# Changing a helical minibinder against a Mucilaginibacter integrase domain

The starting design is a 77-residue minibinder that lays its third helix across a mostly helical face of the target, with its first two helices touching the edges. The target is an integrase core domain-containing protein from Mucilaginibacter, possibly just one domain of it. Every structure and shift in binding here is computed rather than measured.

Target sequence: QLGHIDCHHLSRTIIRGQHRKLYLLCVIDDYSRVAFAEVMEDITALTAMFAAMRCMRMIREKFGIQFEEVIADNGPEFGPANSQNKRNHPFERMLMETGIKRRYIQPYRPQTNGKVERFWRTLKEDLIEEADFDSLEEFEDELVQYLVYYNWERPHQGIGGKKPIDMITLNNKS

Starting binder: NEAEKIMEEVKNKLKRLLKLAKGNPDAARTLESLERLASRIAEYLKENKDEEGEFMALAEAIRAGKLAERLAREKKQ

Co-folded model of the target and the binder:
Amino acid sequence: QLGHIDCHHLSRTIIRGQHRKLYLLCVIDDYSRVAFAEVMEDITALTAMFAAMRCMRMIREKFGIQFEEVIADNGPEFGPANSQNKRNHPFERMLMETGIKRRYIQPYRPQTNGKVERFWRTLKEDLIEEADFDSLEEFEDELVQYLVYYNWERPHQGIGGKKPIDMITLNNKS
Amino acid sequence: NEAEKIMEEVKNKLKRLLKLAKGNPDAARTLESLERLASRIAEYLKENKDEEGEFMALAEAIRAGKLAERLAREKKQ
């Protein structure tokens, strides 16, 4: 079971009257495209590790998916492929301790991360471009509501026009 | 239905506790209790085949746990 993990930068104007830098972390199942995302107040390695763990908790507990392997980019929040001390990077250590292998994005294969790029594009079009949130709490609430729509109602061309939840019922039945 | 009303009450308690937590570092125990409550509601919704409700309840449990952990770290400083 393969997952995608990535971070996204938000505009400093996402929350009305606040000029603060916020970020998102998402986790997406490669097969079904079910996803969860969390707001982060910084993009440090530790913050990204905890956000990834919480997003993977949702994917495991709600959708019954435990990843064997994940794709994450080579940014400092996840650790570069050529790091001398991968075991000490929080994200790498978390994967190691949970038995998840990391697949690195190859420079000559940029389309490897296309599912994440589509997720961010769709989220921007459907939620962020209309964004005029009065508080972080409101944004977090609206993000959860968007993810309900995304997982249960939004058709995806990359899975034959199905909704992500339809892929779960087709594949994980026993 | 009734589960949706209960979950809305949990969300409202969480919002009030977030504001209280900024002025009260001991709120972490209350947030941990809300995490457990939201998780129990998610289990109930799962048994009643309310999949979207379960998802939302789990999201609230996760948010409560995140806030509780953050407050516990801030108290140590």

On the binder's third helix, Phe55 sits in a largely hydrophobic pocket that includes target Phe36, Met58 and Trp152. Binder Met56, Leu58, Ala59 and Ile62 extend the packing. Salt bridges surround them: binder Glu51 and Glu54 pair with target Lys62, while binder Arg63, Lys66 and Arg70 meet acidic side chains.

Each candidate is built from the best design so far, the parent, and compared with it.

## p.Ile62Trp

After p.Ile62Trp, how well does the binder bind? Far less well, the prediction says.

Binder Ile62 rests against target Arg54, Arg57 and Met58. Tryptophan keeps Arg54 but otherwise lies against target Phe36 and Glu38, hydrogen bonding to the latter. Binder Glu35 loses its salt bridge to target Arg57, and binder Leu58 loses target Glu61, suggesting that the bulky ring disturbs the fit around it.

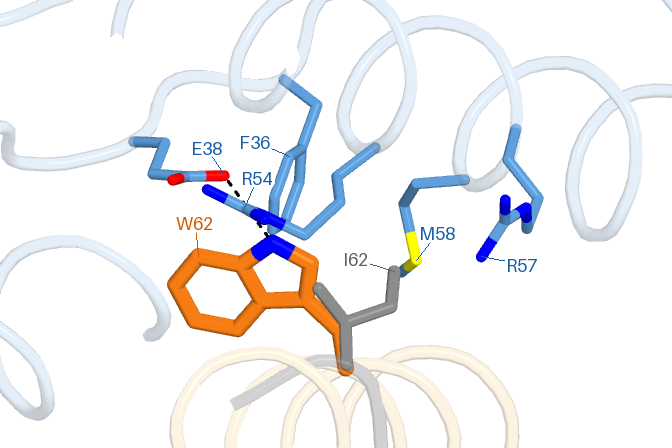
Binder p.Ile62Trp, with the old side chain in gray, the new in orange, and target Phe36, Glu38, Arg54, Arg57 and Met58 in blue. Throughout, dashed lines are the polar contacts of just the one model drawn; some don't hold up in repeat predictions, and the text doesn't count them.

## p.Glu51Lys/p.Glu52Asp/p.Leu58Ile

Is p.Glu51Lys/p.Glu52Asp/p.Leu58Ile likely to harm binding? Yes, the predicted harm is large.

In the parent, Glu51 pairs with target Lys62, Glu52 leans on target Val148 and Trp152, and Leu58 covers target Met58, Glu61 and Lys62. The candidate cannot be placed reliably, so its contacts are unknown. Repulsion between the new lysine and target Lys62 is plausible, though the other changes could also spoil packing.

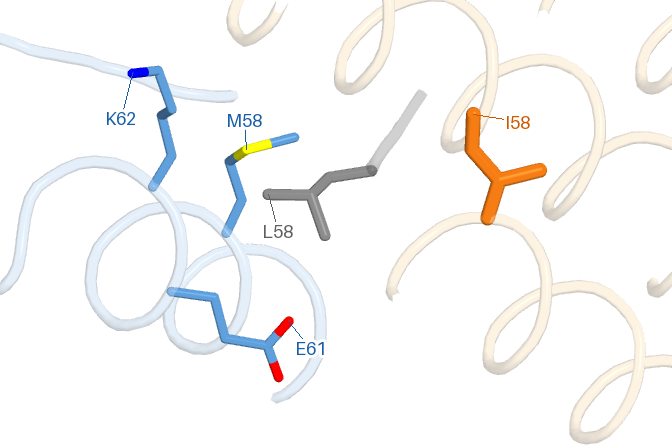
Binder p.Leu58Ile, overlaid on the parent's pose beside target Met58, Glu61 and Lys62.

## p.Lys11Gly

Suppose p.Lys11Gly is introduced: is binding predicted to drop? No, it is predicted to stay about level, and the parent stays.

Binder Lys11, on the first helix, only grazes target Asp141, and glycine makes no lasting contact. Binder Leu18 also loses touch with target Glu137. Neither contact seems to contribute much in this parent.

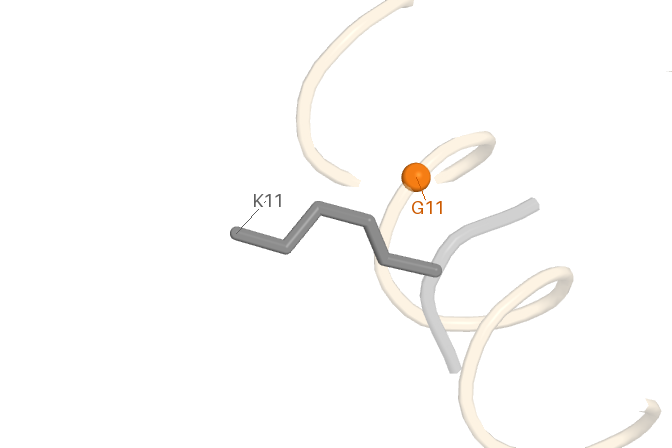
Binder p.Lys11Gly, with the parent overlaid on the candidate's pose.

## p.Arg29Glu/p.Glu52Gln/p.Arg63Ala/p.Arg70Glu

How well does the binder hold on after p.Arg29Glu/p.Glu52Gln/p.Arg63Ala/p.Arg70Glu? Its predicted binding is much weaker.

Binder Arg29 has no regular partner on the target, but Arg63 pairs with target Glu140 and Asp141, and Arg70 with target Glu41. The candidate has no dependable pose. Stripping positive charge from opposite this acidic patch is a likely cause, although no single change is isolated.

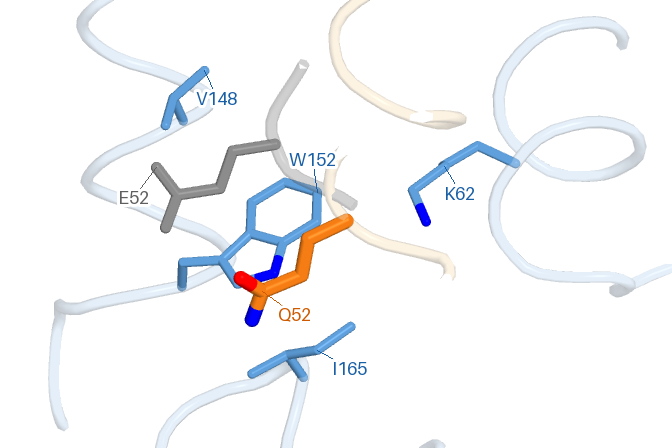
Binder p.Glu52Gln, overlaid on the parent's pose near target Lys62, Val148, Trp152 and Ile165.

## p.Lys15Ala/p.Leu18Phe/p.Glu54Asp/p.Lys66Tyr

Is p.Lys15Ala/p.Leu18Phe/p.Glu54Asp/p.Lys66Tyr likely to hurt? Yes, binding is expected to suffer badly.

The changes remove the salt bridges from binder Lys15 to target Asp141 and from binder Lys66 to target Glu38. They also enlarge the residue touching target Glu137 and shorten an acid that reaches target Lys62. The lost charge pairs may matter, but the candidate's placement is too uncertain to tell.

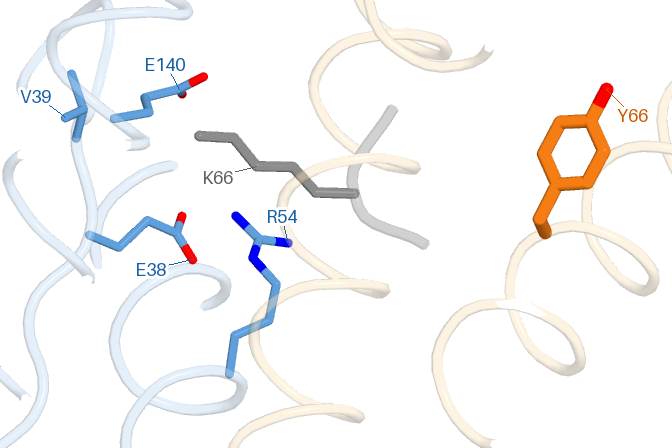
Binder p.Lys66Tyr, overlaid on the parent's pose with target Glu38, Val39, Arg54 and Glu140.

## p.Glu51Lys/p.Glu52Met/p.Glu54Ala

With p.Glu51Lys/p.Glu52Met/p.Glu54Ala in place, is binding predicted to drop? Yes, it is predicted to drop steeply.

Both binder glutamates that hold target Lys62 disappear, and one becomes a like charge. Methionine could in principle suit target Val148 and Trp152, but no convincing bound arrangement emerges. The result suggests that target Lys62 needs acidic partners.

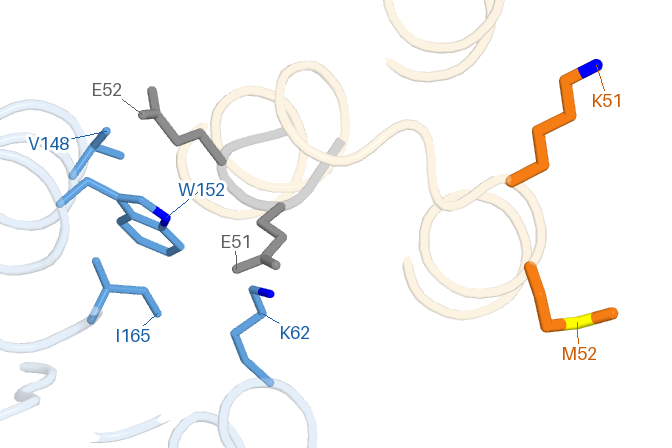
Binder p.Glu51Lys/p.Glu52Met, overlaid on the parent's pose near target Lys62, Val148 and Trp152.

## p.Glu52Pro/p.Arg63Glu/p.Lys66Leu/p.Arg70Gln

After p.Glu52Pro/p.Arg63Glu/p.Lys66Leu/p.Arg70Gln, how does binding fare? It is computed to be far worse.

The binder gives up the positive charges facing target Glu38, Glu41, Glu140 and Asp141, and puts an acid in their midst. Proline may also disturb the start of the third helix. Either could explain why the candidate finds no clear seat on the target.

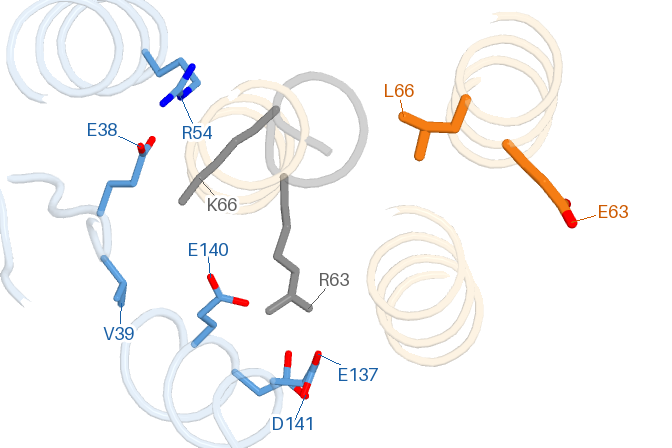
Binder p.Arg63Glu/p.Lys66Leu, overlaid on the parent's pose with target Glu38, Arg54, Glu140 and Asp141.

## p.Phe55Asp

Is p.Phe55Asp likely to be harmful? Yes, predicted binding falls sharply.

Binder Phe55 nestles among target Phe36, Met58, Lys62, Phe63, Leu147, Val148 and Trp152. With aspartate there, the complex has no trustworthy pose. This lone change marks the ring as a probable anchor: a small, charged side chain would leave the pocket unfilled and be costly to bury away from water.

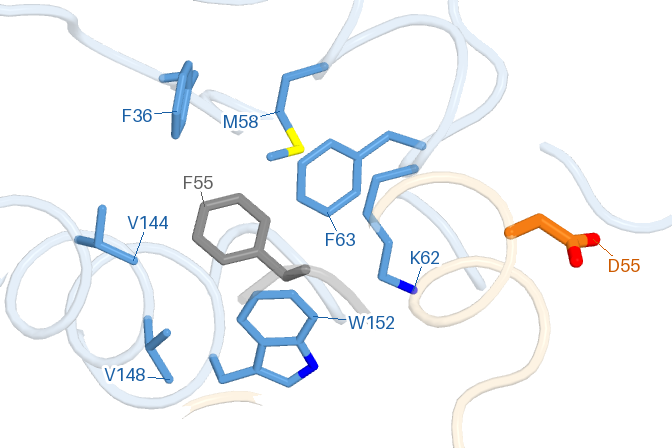
Binder p.Phe55Asp, overlaid on the parent's pose among target Phe36, Met58, Phe63, Val148 and Trp152.

## p.Leu18Ile

If p.Leu18Ile is introduced, is binding predicted to fall? No, it is expected to stay much the same, and the change is not kept.

Both side chains rest against target Glu137. This spot on the binder's first helix appears to tolerate a similar hydrophobic residue with different branching.

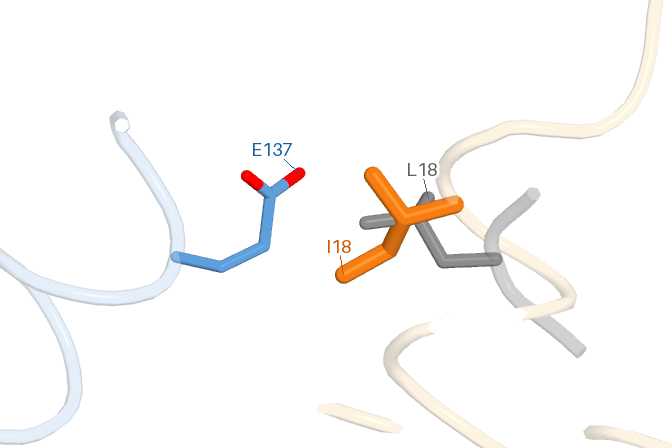
Binder p.Leu18Ile beside target Glu137.

## p.Leu18Val/p.Glu52Gln/p.Glu69Gln/p.Arg73Met

How well does the binder bind after p.Leu18Val/p.Glu52Gln/p.Glu69Gln/p.Arg73Met? Better, by prediction, and this candidate becomes the parent.

Binder Gln52 still lies on target Val148 and Trp152, without placing a negative charge near target Glu153. Where binder Glu69 has no stable contact, Gln69 meets target Phe50 and hydrogen bonds to target Arg54. Binder Met73 brushes target Leu46 as well as Phe50, and binder Val18 keeps target Glu137. Binder Lys66 also gains a salt bridge to target Glu140 and no longer crowds the target's positive Arg54.

Less repulsion and wider packing may both help, but the credit cannot be divided. Notice that p.Glu52Gln also appears in an earlier, much poorer candidate, so a group's outcome says little about one member.

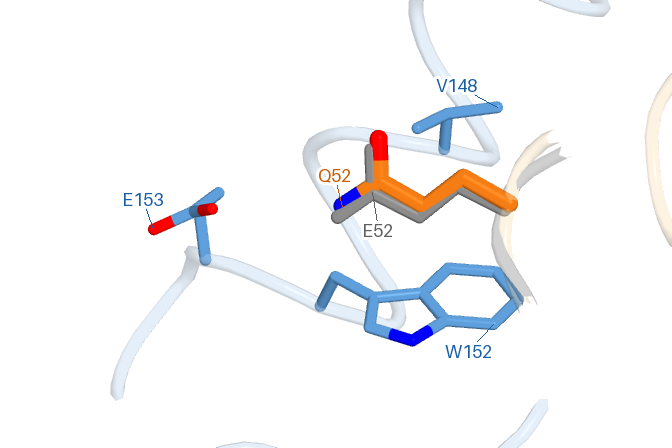
Binder p.Glu52Gln with target Val148, Trp152 and Glu153.

## p.Lys15Asn/p.Lys46Arg/p.Gln52Lys

Is p.Lys15Asn/p.Lys46Arg/p.Gln52Lys likely to harm binding? No, it is predicted to help, and all three changes carry forward.

Binder Lys52 retains the packing on target Val148 and Trp152 and adds a salt bridge to target Glu153. Going from acidic to neutral to basic here fits a preference for complementary charge, though other changes accompany each step.

Binder Arg46 turns a glancing contact with target Glu61 into a hydrogen bond to its backbone. Binder Asn15 settles against target Glu137, whereas the old lysine only skims target Asp141. That aspartate gains a salt bridge to binder Lys11 and loses the one to binder Arg63.

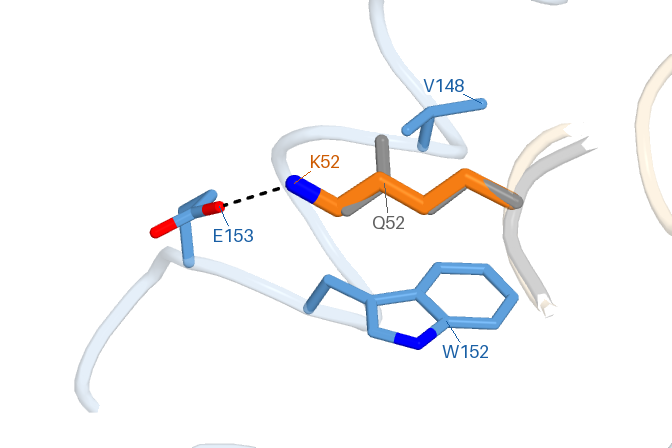
Binder p.Gln52Lys with target Val148, Trp152 and Glu153.

## p.Phe55Ile/p.Leu58Phe/p.Arg63Phe

Suppose the parent takes p.Phe55Ile/p.Leu58Phe/p.Arg63Phe: does predicted binding drop? Yes, by a wide margin.

The binder's pocket-filling Phe55 shrinks, while its neighbor Leu58 grows beside target Met58. Binder Arg63, only lightly touching target Glu137 and Glu140 in this parent, loses its charge. No reliable pose results, so a ring at position 58 does not appear to make up for the one removed, at least in this combination.

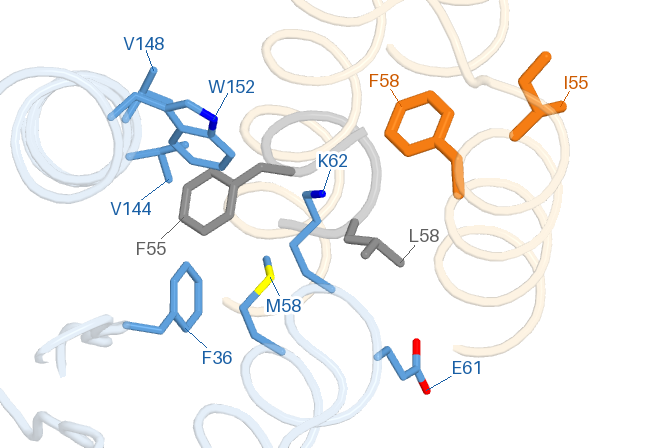
Binder p.Phe55Ile/p.Leu58Phe, overlaid on the parent's pose with target Phe36, Met58, Glu61, Lys62 and Trp152.

## p.Arg46Gln/p.Phe55Ile/p.Lys66Arg

After p.Arg46Gln/p.Phe55Ile/p.Lys66Arg, how well does the binder bind? It is expected to bind far less well.

The parent's Arg46 and Lys66 hydrogen bond to the target backbone at Glu61 and Val39, respectively. Whether their replacements do is unclear, because the candidate's position is uncertain. Both candidates carrying Ile55 fare badly, suggesting that hydrophobicity alone does not satisfy the pocket, although neither isolates that change.

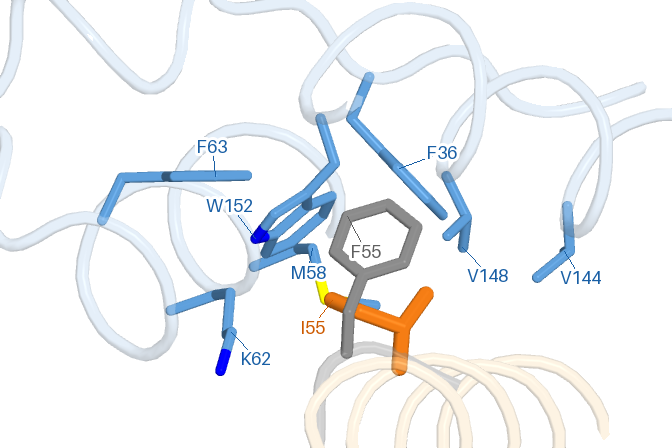
Binder p.Phe55Ile among target Phe36, Met58, Phe63, Val148 and Trp152.

## p.Gly65Thr

Is p.Gly65Thr likely to hurt binding? No, predicted binding improves, and the candidate becomes the parent.

Binder Gly65 makes no consistent contact with the target. Threonine reaches from the third helix to lie against target Arg54 and hydrogen bond to target Arg57, while binder Ile62 picks up target Phe36. The gain belongs to this one change, probably because a small polar side chain fills unused space without displacing its neighbors.

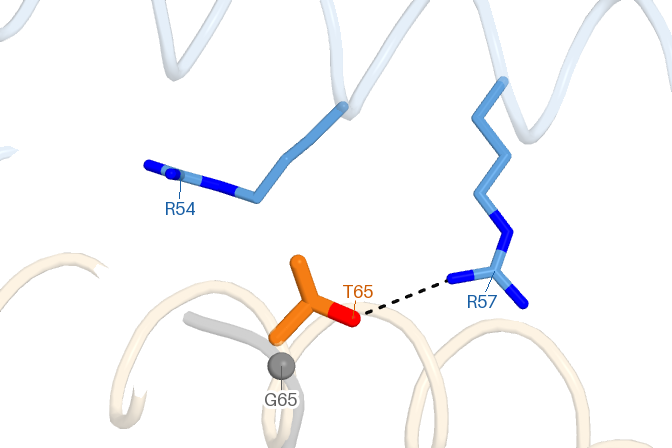
Binder p.Gly65Thr with target Arg54 and Arg57.

## p.Lys19Glu/p.Glu35Phe/p.Ser39Asp

With p.Lys19Glu/p.Glu35Phe/p.Ser39Asp introduced, is binding predicted to drop? Yes, the predicted drop is large, so the parent stays.

On the binder's second helix, Glu35 and Ser39 hold target Arg57 through a salt bridge and a hydrogen bond. Phe35 offers only packing in exchange, and Asp39 sits near the like charge of target Glu61. Binder position 19 has no persistent contact either way. The disturbance seems to spread: binder Leu58, Ile62 and Thr65 lose their packing against target Glu61, Phe36 and Arg54, respectively.

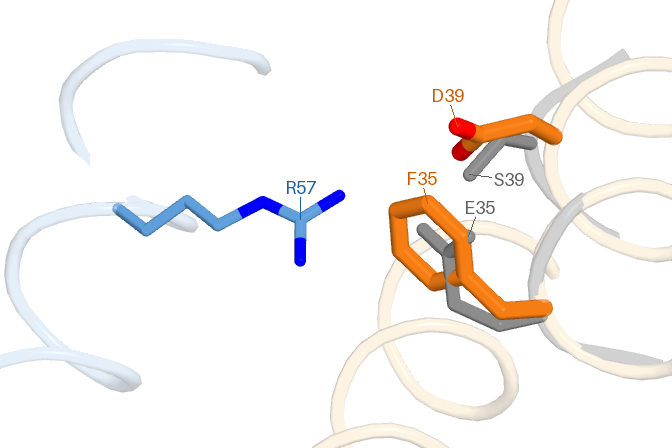
Binder p.Glu35Phe/p.Ser39Asp beside target Arg57.

## The resulting design and what the target wants

The best design is the p.Gly65Thr candidate, which differs from the start by p.Lys15Asn/p.Leu18Val/p.Lys46Arg/p.Glu52Lys/p.Gly65Thr/p.Glu69Gln/p.Arg73Met. It is predicted to bind far better than the starting design, with a confidently modelled interface.

Final binder: NEAEKIMEEVKNKLNRLVKLAKGNPDAARTLESLERLASRIAEYLRENKDEKGEFMALAEAIRATKLAQRLAMEKKQ

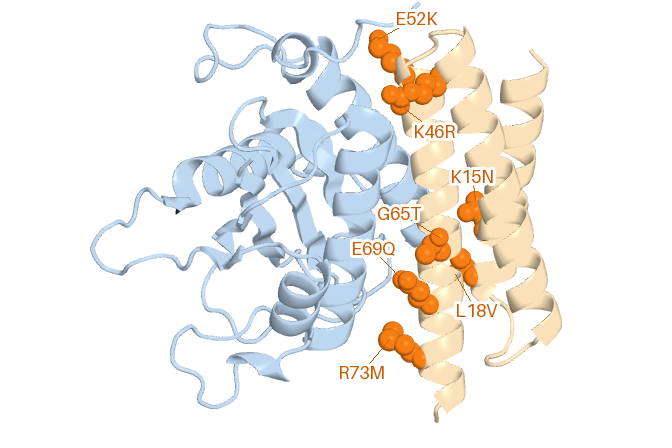
The whole final complex, with the target in pale blue, the binder in pale orange and side chains that differ from the start as orange spheres.

The predictions favor a hydrophobic center on the binder's third helix: aromatic Phe55 in the pocket, supported by Met56, Leu58, Ala59 and Ile62.

Around it, they favor matched charges. Binder Glu51 and Glu54 face target Lys62, binder Glu35 faces target Arg57, and basic side chains at binder positions 52, 63, 66 and 70 meet target glutamates. At the margins, they favor modest additions: binder Thr65 and Gln69 hydrogen bonding to target arginines, Arg46 reaching the target backbone, and Met73 covering target Leu46 and Phe50. Of these additions, only Thr65 is tested alone. Binder position 18 appears comfortable with several aliphatic side chains.

The predictions argue against aspartate at binder position 55 and tryptophan at 62. Less directly, since the evidence comes from grouped changes, they also argue against a smaller hydrophobic residue at 55, stripping charges that pair with the target, and giving up the second helix's polar hold on target Arg57.